A binder at this site had to cover hydrophobic side chains while accommodating the charges and exposed backbone scattered among them. The target, a NUDIX domain-containing protein from Soehngenia longivitae, presented loops, strands and a little helix, with aromatic rings and prolines interspersed with both acidic and basic residues. Burying such a surface is favorable only if polar groups stripped of water find new partners.

Target sequence: MVMIMLINYFVTAFLRYNNSFLLQKRSEEAKIAPGMWYGVGGHIESNEFQTPNVAILREIYEETGLDSNVIDSINLKYVALNYEDSIYINYIYFGSIKTNKVIANDEGDLTFVEIEEIKLKKFHPLISACLEHGINDNSNAIYTAILDVNGNTKFVEIRGEIDER

Starting nanobody sequence: QVQLVESGGGLVQAGGSLRLSCTASGRTFGLSYSAWFRQAPGKEREFLATVFGSVEDTYYMDSVKGRFTISRDKGKNTVYLQMDSLKPEDTAVYYCTAAEDFWSKEAYWGQGTQVTVSS

Computed backbone of the complex, before any changes:
């Protein structure tokens, strides 16, 4: 029997402003994971599979109104992987922004959360692990982040040059 | 398709306990997210608790934390809600939900089971 396995691609941004990150809280009326927190992002569209950097900028604009003029930096930090009967790949970016003035589009409850308060919020464990790791890692390294069956996230640094020739 | 059937509801005295079950049937492979909601007469539907992922991570609303326990038996395709220290305010129709995972946008719903807590 040939098993068909779905692969789901996401982009997520953790955008820093001063000592806070721009995060979203799912509506209490959400069908899945109501009241839980996540970053800015969403599904990669079919024409974006090769350009997750384009996808994340689109999601940031759609969800927050922030465009490239107010984004100081945005860099891929994690390729996060987990398996829950489907394969999930989340390209997780860390960035910084020049403003805390955002325009919500009824998608979620946008909130600038102080770093010290992030531990008080409930996230998917892979997402919270990447956020915590990224807050404490000042390097330019990019990691794979893998959620194991025991609920621990393993970080493996990606080494080597990207060769586009 | 997936069908969810709740059971275990009924009448119970305040302070008592009740265990709800929700059994999935049909095309059930890949259902790794489960949750319980309730709806009291004249009120909006209220999320209560969820269990998800291969590590069975859980999350509870404050109103039921410490009193209700969600659990899952994947071998039986069944999710449970153990309800202890029941109060008249817990009277409602209880619904289970299921989805492939935490990131799903749509969920399957059961038809509901009535829980009535008498004073």
């Amino acid at each position: 029997m040939v098993m068909i396995m779905l692969i789901n691609y996401f982009v997520t941004a953790f955008l820093r402003y001063n000592n806070s990150f721009l995060l979203q809280k799912r509506s209490e009326e959400a069908k899945i994971a109501p009241g839980m927190w996540y970053g800015v992002g969403g599904h990669i569209e079919s024409n974006e599979f090769q350009t997750p950097n384009v996808a994340i900028l689109r999601e940031i604009y759609e969800e927050t109104g922030l465009d490239s003029n107010v984004i100081d930096s945005i860099n891929l930090k994690y390729v996060a992987l987990n398996y829950e009967d489907s394969i999930y790949i989340n390209y997780i970016y860390f960035g910084s922004i020049k403003t805390n003035k955002v325009i919500a589009n009824d998608e979620g409850d946008l909130t600038f959360v102080e770093i010290e308060e992030i531990k008080l919020k409930k996230f998917h464990p892979l997402i919270s692990a990447c956020l915590e790791h990224g807050i404490n890692d000042n390097s330019n390294a990019i990691y794979t982040a893998i959620l194991d069956v025991n609920g621990n996230t393993k970080f493996v640094e990606i080494r080597g040059e990207i060769d586009e020739r | 398709q997936v069908q969810l059937v709740e059971s275990g509801g009924g009448l119970v005295q305040a302070g008592g306990s009740l265990r709800l079950s929700c059994t999935a049937s049909g095309r059930t492979f890949g259902l790794s997210y489960s949750a319980w909601f309730r709806q009291a007469p004249g009120k909006e539907r209220e999320f209560l608790a969820t269990v998800f992922g291969s590590v069975e991570d859980t999350y509870y609303m404050d109103s039921v934390k410490g009193r209700f326990t969600i659990s899952r038996d994947k071998g039986k395709n069944t999710v449970y809600l153990q309800m202890d220290s029941l109060k008249p305010e817990d009277t409602a129709v209880y619904y289970c939900t299921a989805a492939e995972d935490f990131w799903s946008k749509e969920a399957y719903w059961g038809q509901g089971t009535q829980v009535t807590v008498s004073s």

All structures and outcomes here were computed, so they are plausible predictions that no experiment has checked. Numbering is sequential along each chain and follows no antibody scheme. Each mutant was made from, and compared with, the best design up to that point, called the reference.

## Mutant 1: Y33W

Judged against the reference, the Y33W mutant's predicted hold on the target was far looser. Binder Tyr33, in CDR1, had rested against target Ile32 and Ala33 and hydrogen-bonded to the Ala33 backbone. With tryptophan, the nanobody could not be placed reliably. The larger ring lacks a hydroxyl and probably could not reproduce that bond.

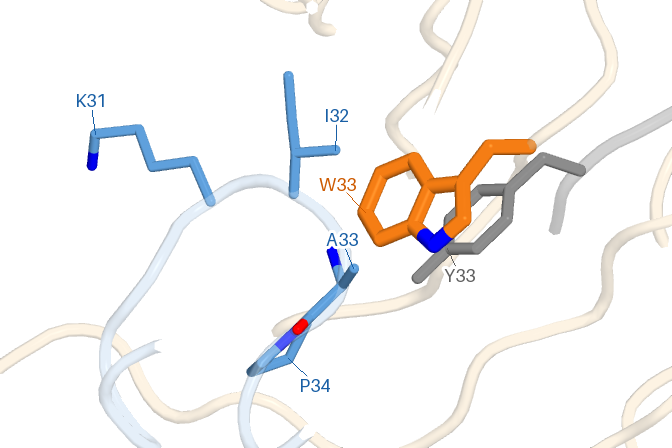
Y33W beside target Ile32, Ala33 and Pro34, with the old side chain gray, the new one orange and target residues blue. Only one of the repeated predictions is pictured each time, with dashes for its possible hydrogen bonds; the text counts only contacts that most of the models share.

## Mutant 2: G53R

G53R was flagged as a change with little predicted effect on affinity. In CDR2, glycine had only grazed target Glu84, whereas arginine formed salt bridges with target Glu84 and Asp85. However, binder Gly30 switched its backbone hydrogen bond from target Asp85 to Tyr88, and CDR2 lost packing against target Pro125 and Val149. Gains and losses may have cancelled, and the change was not kept.

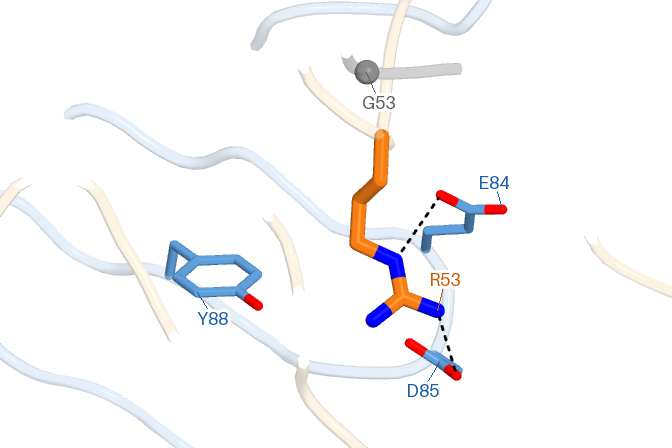
G53R with target Glu84, Asp85 and Tyr88.

## Mutant 3: W103T

As a result of W103T, much predicted affinity was lost. Binder Trp103, in CDR3, had lain against target Phe10 and His124. Threonine is probably too short to span those rings, and the mutant had no dependable binding arrangement.

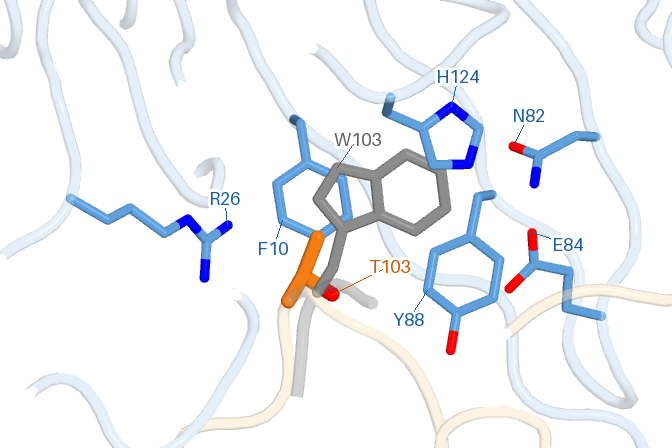
W103T laid onto the reference pose, near target Phe10, Tyr88 and His124.

## Mutant 4: F102E

The computed binding outcome for F102E, compared with the reference, was a loss. Binder Phe102, in CDR3, had nestled among target Ala33, Met36 and His124. The mutant's position was uncertain, plausibly because burying a carboxylate in this largely nonpolar spot is costly.

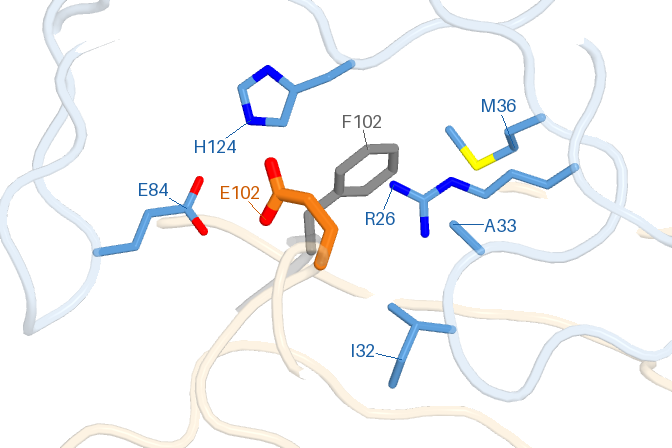
F102E laid onto the reference pose, near target Arg26, Ala33, Met36 and His124.

## Mutant 5: Y59K

Y59K pushed predicted binding sharply downward. The CDR2 tyrosine had leaned on target Met36 and Lys122, and no convincing complex emerged with lysine. Removing the ring and bringing a positive charge toward target Lys122 could both have contributed.

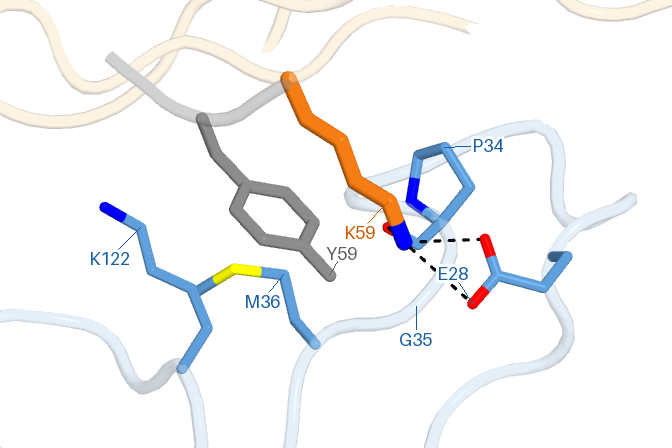
Y59K with target Pro34, Met36 and Lys122.

## Mutant 6: G53K, D57R, F102Y

With G53K, D57R and F102Y, the modelled hold was far looser than the reference's. Binder Asp57, in CDR2, had formed a salt bridge with target Lys122, which arginine might instead repel. The other changes added a positive charge near target Glu84 and a hydroxyl to the ring that had met target Met36 and His124. The pose was unresolved, and no single change could be blamed.

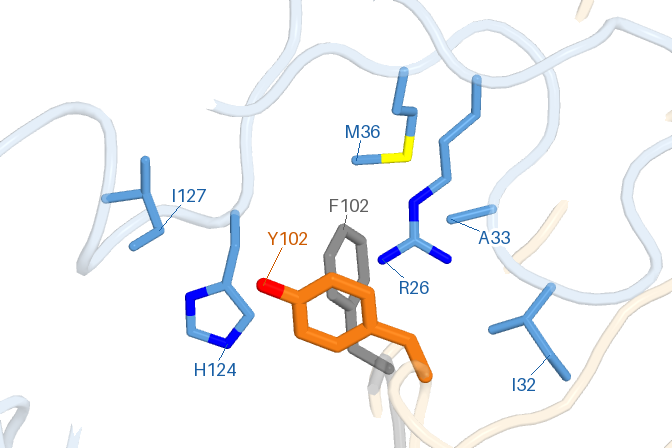
F102Y laid onto the reference pose, near target Ala33, Met36 and His124.

## Mutant 7: V55N, E100D, E106Y

V55N, E100D and E106Y together were flagged for a large predicted affinity loss. Binder Val55, in CDR2, had contacted target Val149 and Gly151. In CDR3, Glu106 had paired with target Lys31, while binder Glu100 had no regular partner. The mutant could not be positioned with confidence. Losing the salt bridge or making a nonpolar contact polar may have mattered, but neither was tested alone.

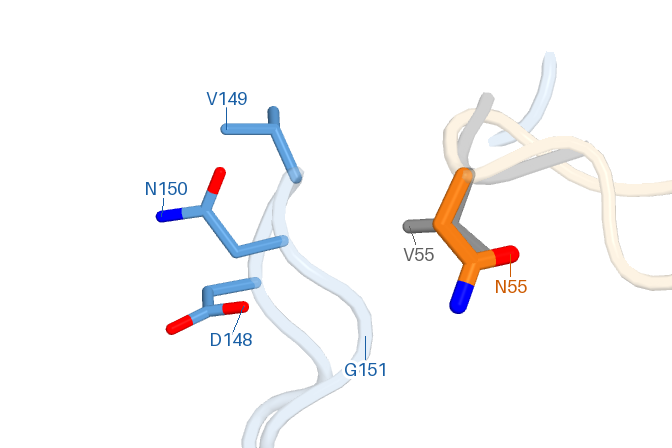
V55N laid onto the reference pose, near target Val149, Asn150 and Gly151.

## Mutant 8: F52M, V55M, D101S

As a result of F52M, V55M and D101S, predicted affinity fell steeply. Binder Phe52, in CDR2, had covered target Met36, His124 and Pro125, binder Val55 had met target Val149 and Gly151, and CDR3's Asp101 had touched target Tyr88. Flexible methionines and a smaller serine may have fitted these surfaces poorly, though no trustworthy pose was available to show it.

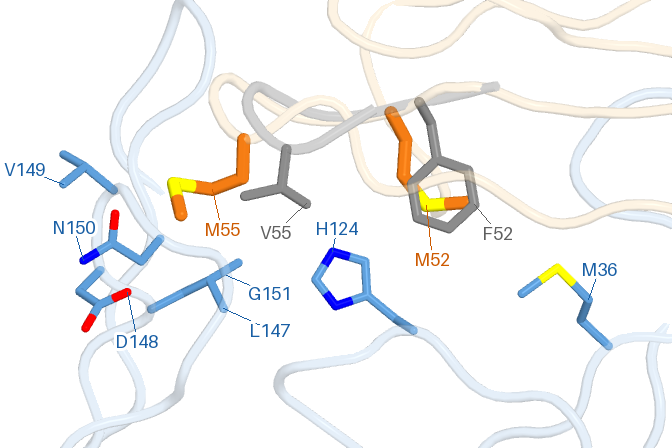
V55M and F52M with target Met36, His124, Val149 and Gly151.

## Mutant 9: S32N

The predicted binding outcome for S32N, relative to the reference, was a gain. Binder Ser32, in CDR1, had scarcely reached target Glu84. Asparagine packed against that residue and hydrogen-bonded to its backbone, suggesting that the longer polar side chain closed a small gap. This mutant became the reference.

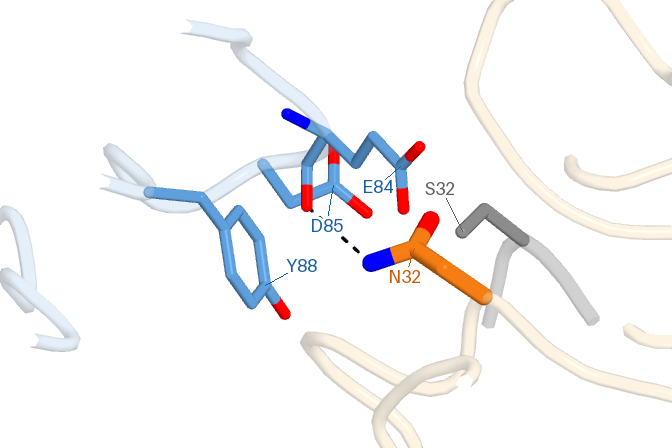
S32N with target Glu84, Asp85 and Tyr88.

## Mutant 10: F102E

F102E, now on the S32N background, drove expected binding far downward. Here binder Phe102 had made a backbone hydrogen bond to target Arg26, besides packing against target Ala33, Met36 and His124. Glutamate again left the complex poorly defined, so the nearby arginine apparently could not compensate for the missing ring.

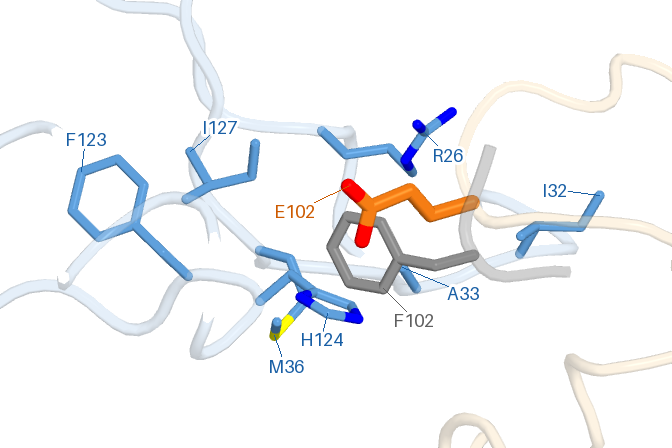
F102E with target Arg26, Ala33, Met36 and His124.

## Mutant 11: Y33G, V55G, D101N

Against the reference, the mutant carrying Y33G, V55G and D101N had a much weaker predicted grip. The glycines removed side chains that had engaged target Ile32, Ala33, Val149 and Gly151, while asparagine neutralized an aspartate now hydrogen-bonded to target Tyr88. No reliable pose resulted. Lost packing and looser loops were plausible causes, but the changes could not be separated.

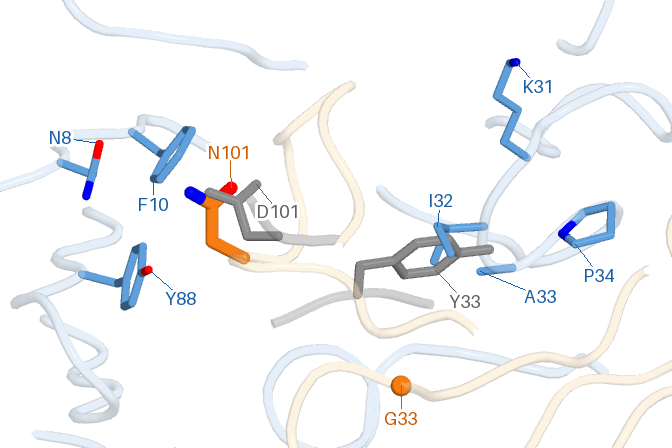
D101N and Y33G with target Ile32, Ala33 and Tyr88.

## Mutant 12: G30Y

G30Y was flagged for a large loss of computed affinity. Binder Gly30, in CDR1, had only brushed target Asp85 in this reference. Tyrosine packed against it and made a backbone hydrogen bond to it, and a like-charge approach between binder Glu44 and target Glu29 disappeared. These seemingly favorable shifts did not explain the result.

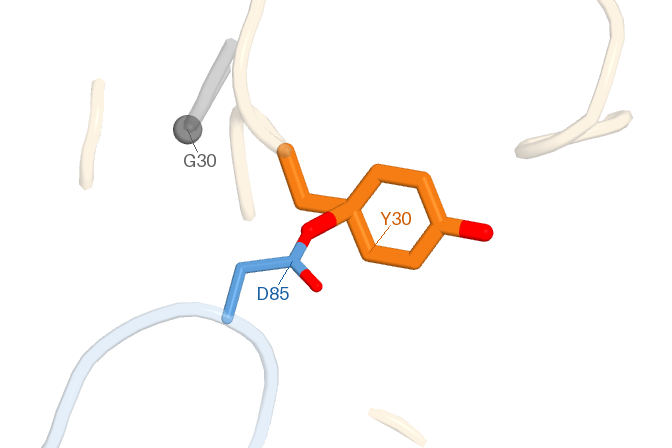
G30Y with target Asp85.

## Mutant 13: S54R

As a result of S54R, predicted affinity was gained. Binder Ser54, in CDR2, had hydrogen-bonded to the backbone of target Tyr83. Arginine kept that bond, lay against the tyrosine and added a backbone hydrogen bond to target Glu84, although binder Asn32 lost its packing there. Arginine's combination of a long stem and hydrogen-bond donors probably suited the position. The reference now carried S32N and S54R.

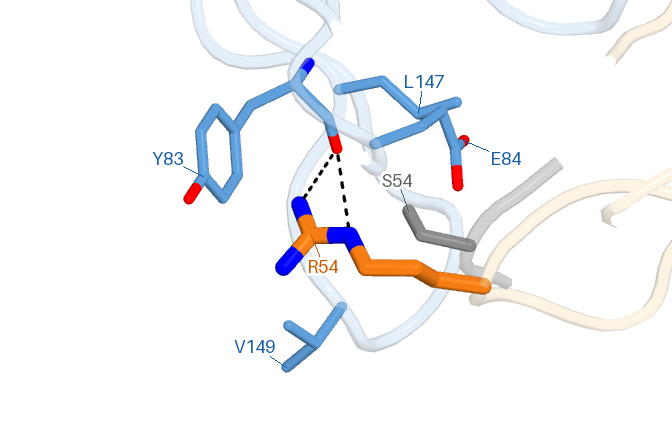
S54R with target Tyr83, Glu84, Leu147 and Val149.

## Mutant 14: R54I

The modelled binding outcome for R54I, set beside the new reference, was a loss. Isoleucine reached target Val149 but gave up arginine's interactions with target Tyr83 and Glu84. Although binder Asn32 regained its packing, nonpolar contact seemed an inadequate substitute for those hydrogen bonds and the tyrosine contact.

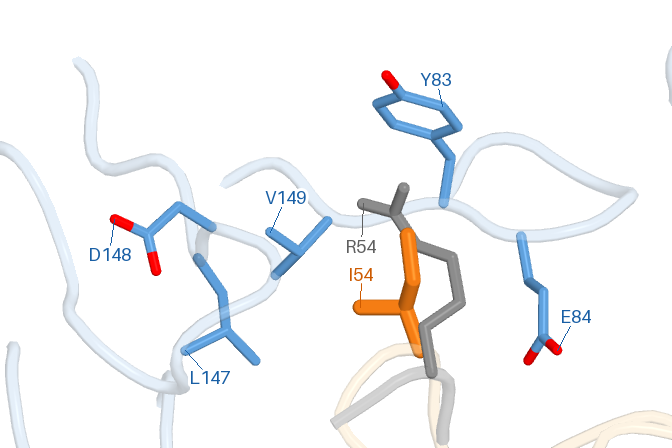
R54I with target Tyr83, Glu84 and Val149.

## Mutant 15: T58V

T58V moved predicted binding essentially nowhere. At this CDR2 position, threonine and the similarly shaped valine both only skimmed target Lys122, so the hydroxyl probably contributed little. The reference kept its threonine.

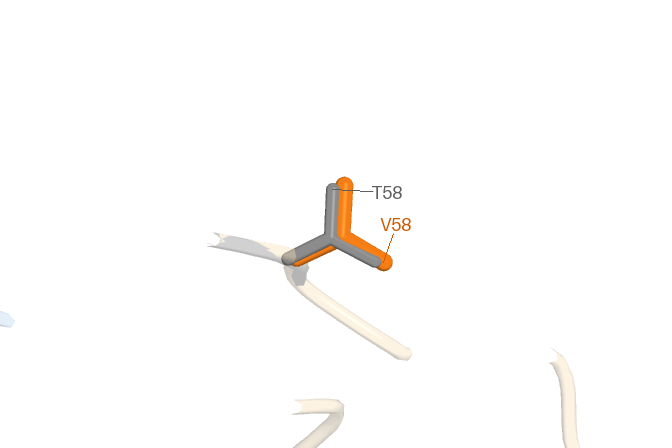
T58V, with no target residue close enough to be drawn.

## Mutant 16: Y33F

Judged against the reference, the Y33F mutant's computed hold was far looser. Without the hydroxyl, the hydrogen bond to the backbone of target Ala33 vanished, and the ring made only glancing contact with target Ile32 and Ala33. Binder Phe37 also lost its packing against target Pro34, as did binder Phe102 and Trp103 against target His124, though binder Asn32 and Arg54 gained contacts. The hydroxyl appeared to help seat the wider interface.

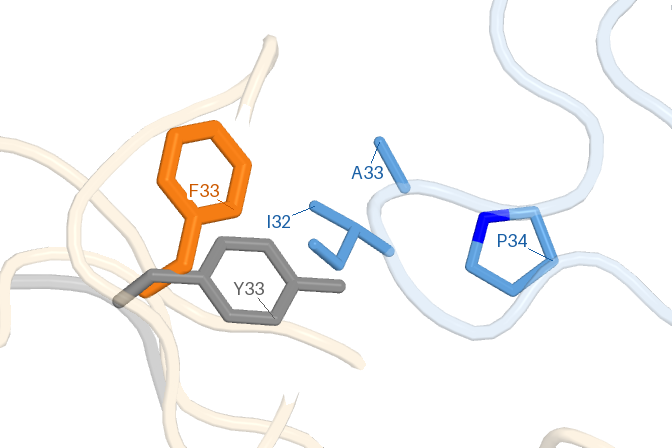
Y33F with target Ile32, Ala33 and Pro34.

## Mutant 17: G53L, Y59W, D101T

G53L, Y59W and D101T were jointly flagged for a predicted affinity loss. Binder Leu53 found no lasting partner, binder Trp59 added target Gly35 to the tyrosine's contacts, and binder Thr101 stayed against target Tyr88 without aspartate's hydrogen bond. Elsewhere, some contacts formed, but binder Trp103 lost its packing with target His124 and binder Arg54 its bond to target Glu84. The losses may have outweighed the gains, with no one change clearly responsible.

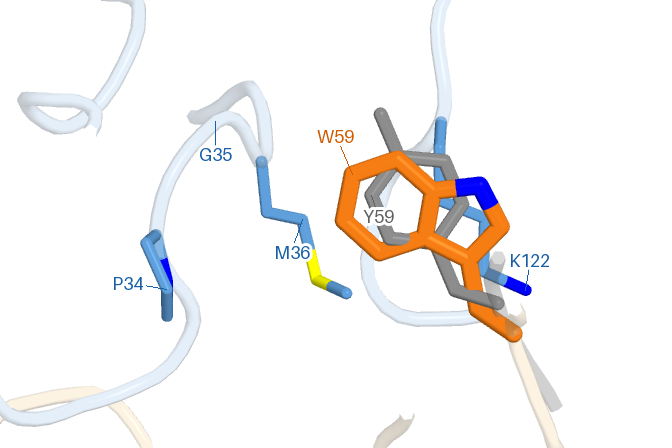
Y59W with target Gly35, Met36 and Lys122.

## Mutant 18: V55A, D57F, D101H

As a result of V55A, D57F and D101H, predicted affinity rose. Binder Phe57 gave up aspartate's salt bridge with target Lys122, kept its contact with target Pro125 and extended over target Leu147 and Gly151. The smaller binder Ala55 largely withdrew from target Val149 and Gly151, perhaps making room for the ring. Binder His101 rested on target Tyr88 without the earlier hydrogen bond.

Binder Arg54 gained packing against target Val149 but lost its backbone bond to target Glu84, where binder Asn32 packed again. Broader nonpolar coverage may explain the improvement, but no change was isolated. All three were kept.

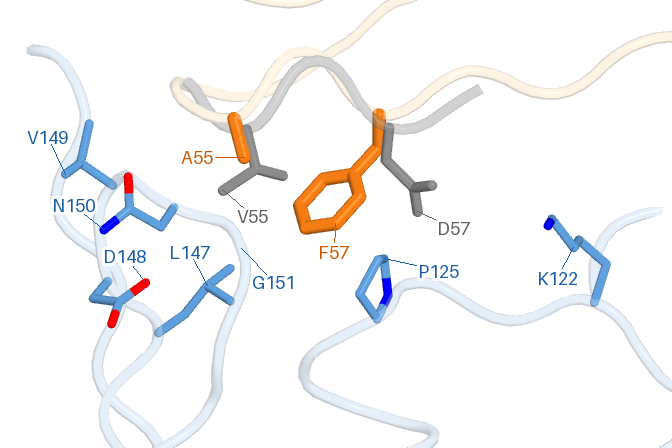
D57F and V55A with target Lys122, Pro125, Leu147, Val149 and Gly151.

## The resulting design

The best design carried S32N, S54R, V55A, D57F and D101H. Its predicted binding was far better than the starting nanobody's, and its interface was modelled with confidence.

Final sequence: QVQLVESGGGLVQAGGSLRLSCTASGRTFGLNYSAWFRQAPGKEREFLATVFGRAEFTYYMDSVKGRFTISRDKGKNTVYLQMDSLKPEDTAVYYCTAAEHFWSKEAYWGQGTQVTVSS

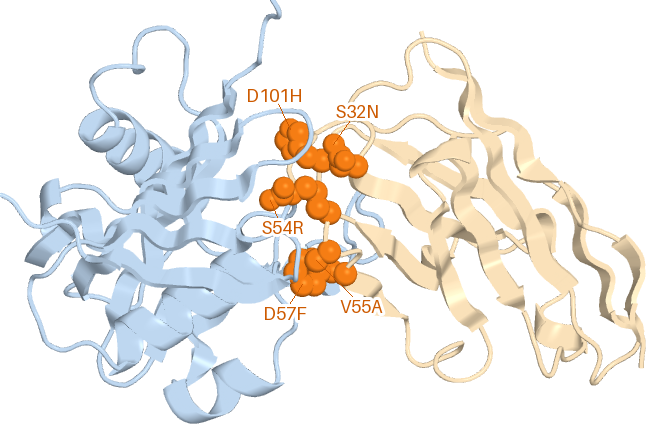
The whole final complex, with the target pale blue, the binder pale orange and the side chains that differ from the start as orange spheres.

## What this target wants

The predictions favored an aromatic core on the binder: Tyr33 with its hydroxyl at the backbone of target Ala33, Phe102 against target Met36 and His124, Trp103 against target Phe10, and Tyr59 over target Met36 and Lys122. Near target Tyr83, Glu84 and Asp85, they favored polar side chains long enough to pack as well as hydrogen-bond, namely binder Asn32 and Arg54.

Binder Phe57 over target Pro125 and Leu147 was favored as part of a set with a small Ala55 and with His101. Keeping binder Phe52, and the salt bridge from binder Glu106 to target Lys31, also looked prudent, though the evidence came only from combined changes.

The predictions argued against tryptophan or phenylalanine at binder position 33, the charged or small replacements tried for the core rings, tyrosine at position 30 and isoleucine at position 54. Extra contacts alone were a poor guide: even new salt bridges to target Glu84 and Asp85, arriving with losses elsewhere, left expected binding about the same.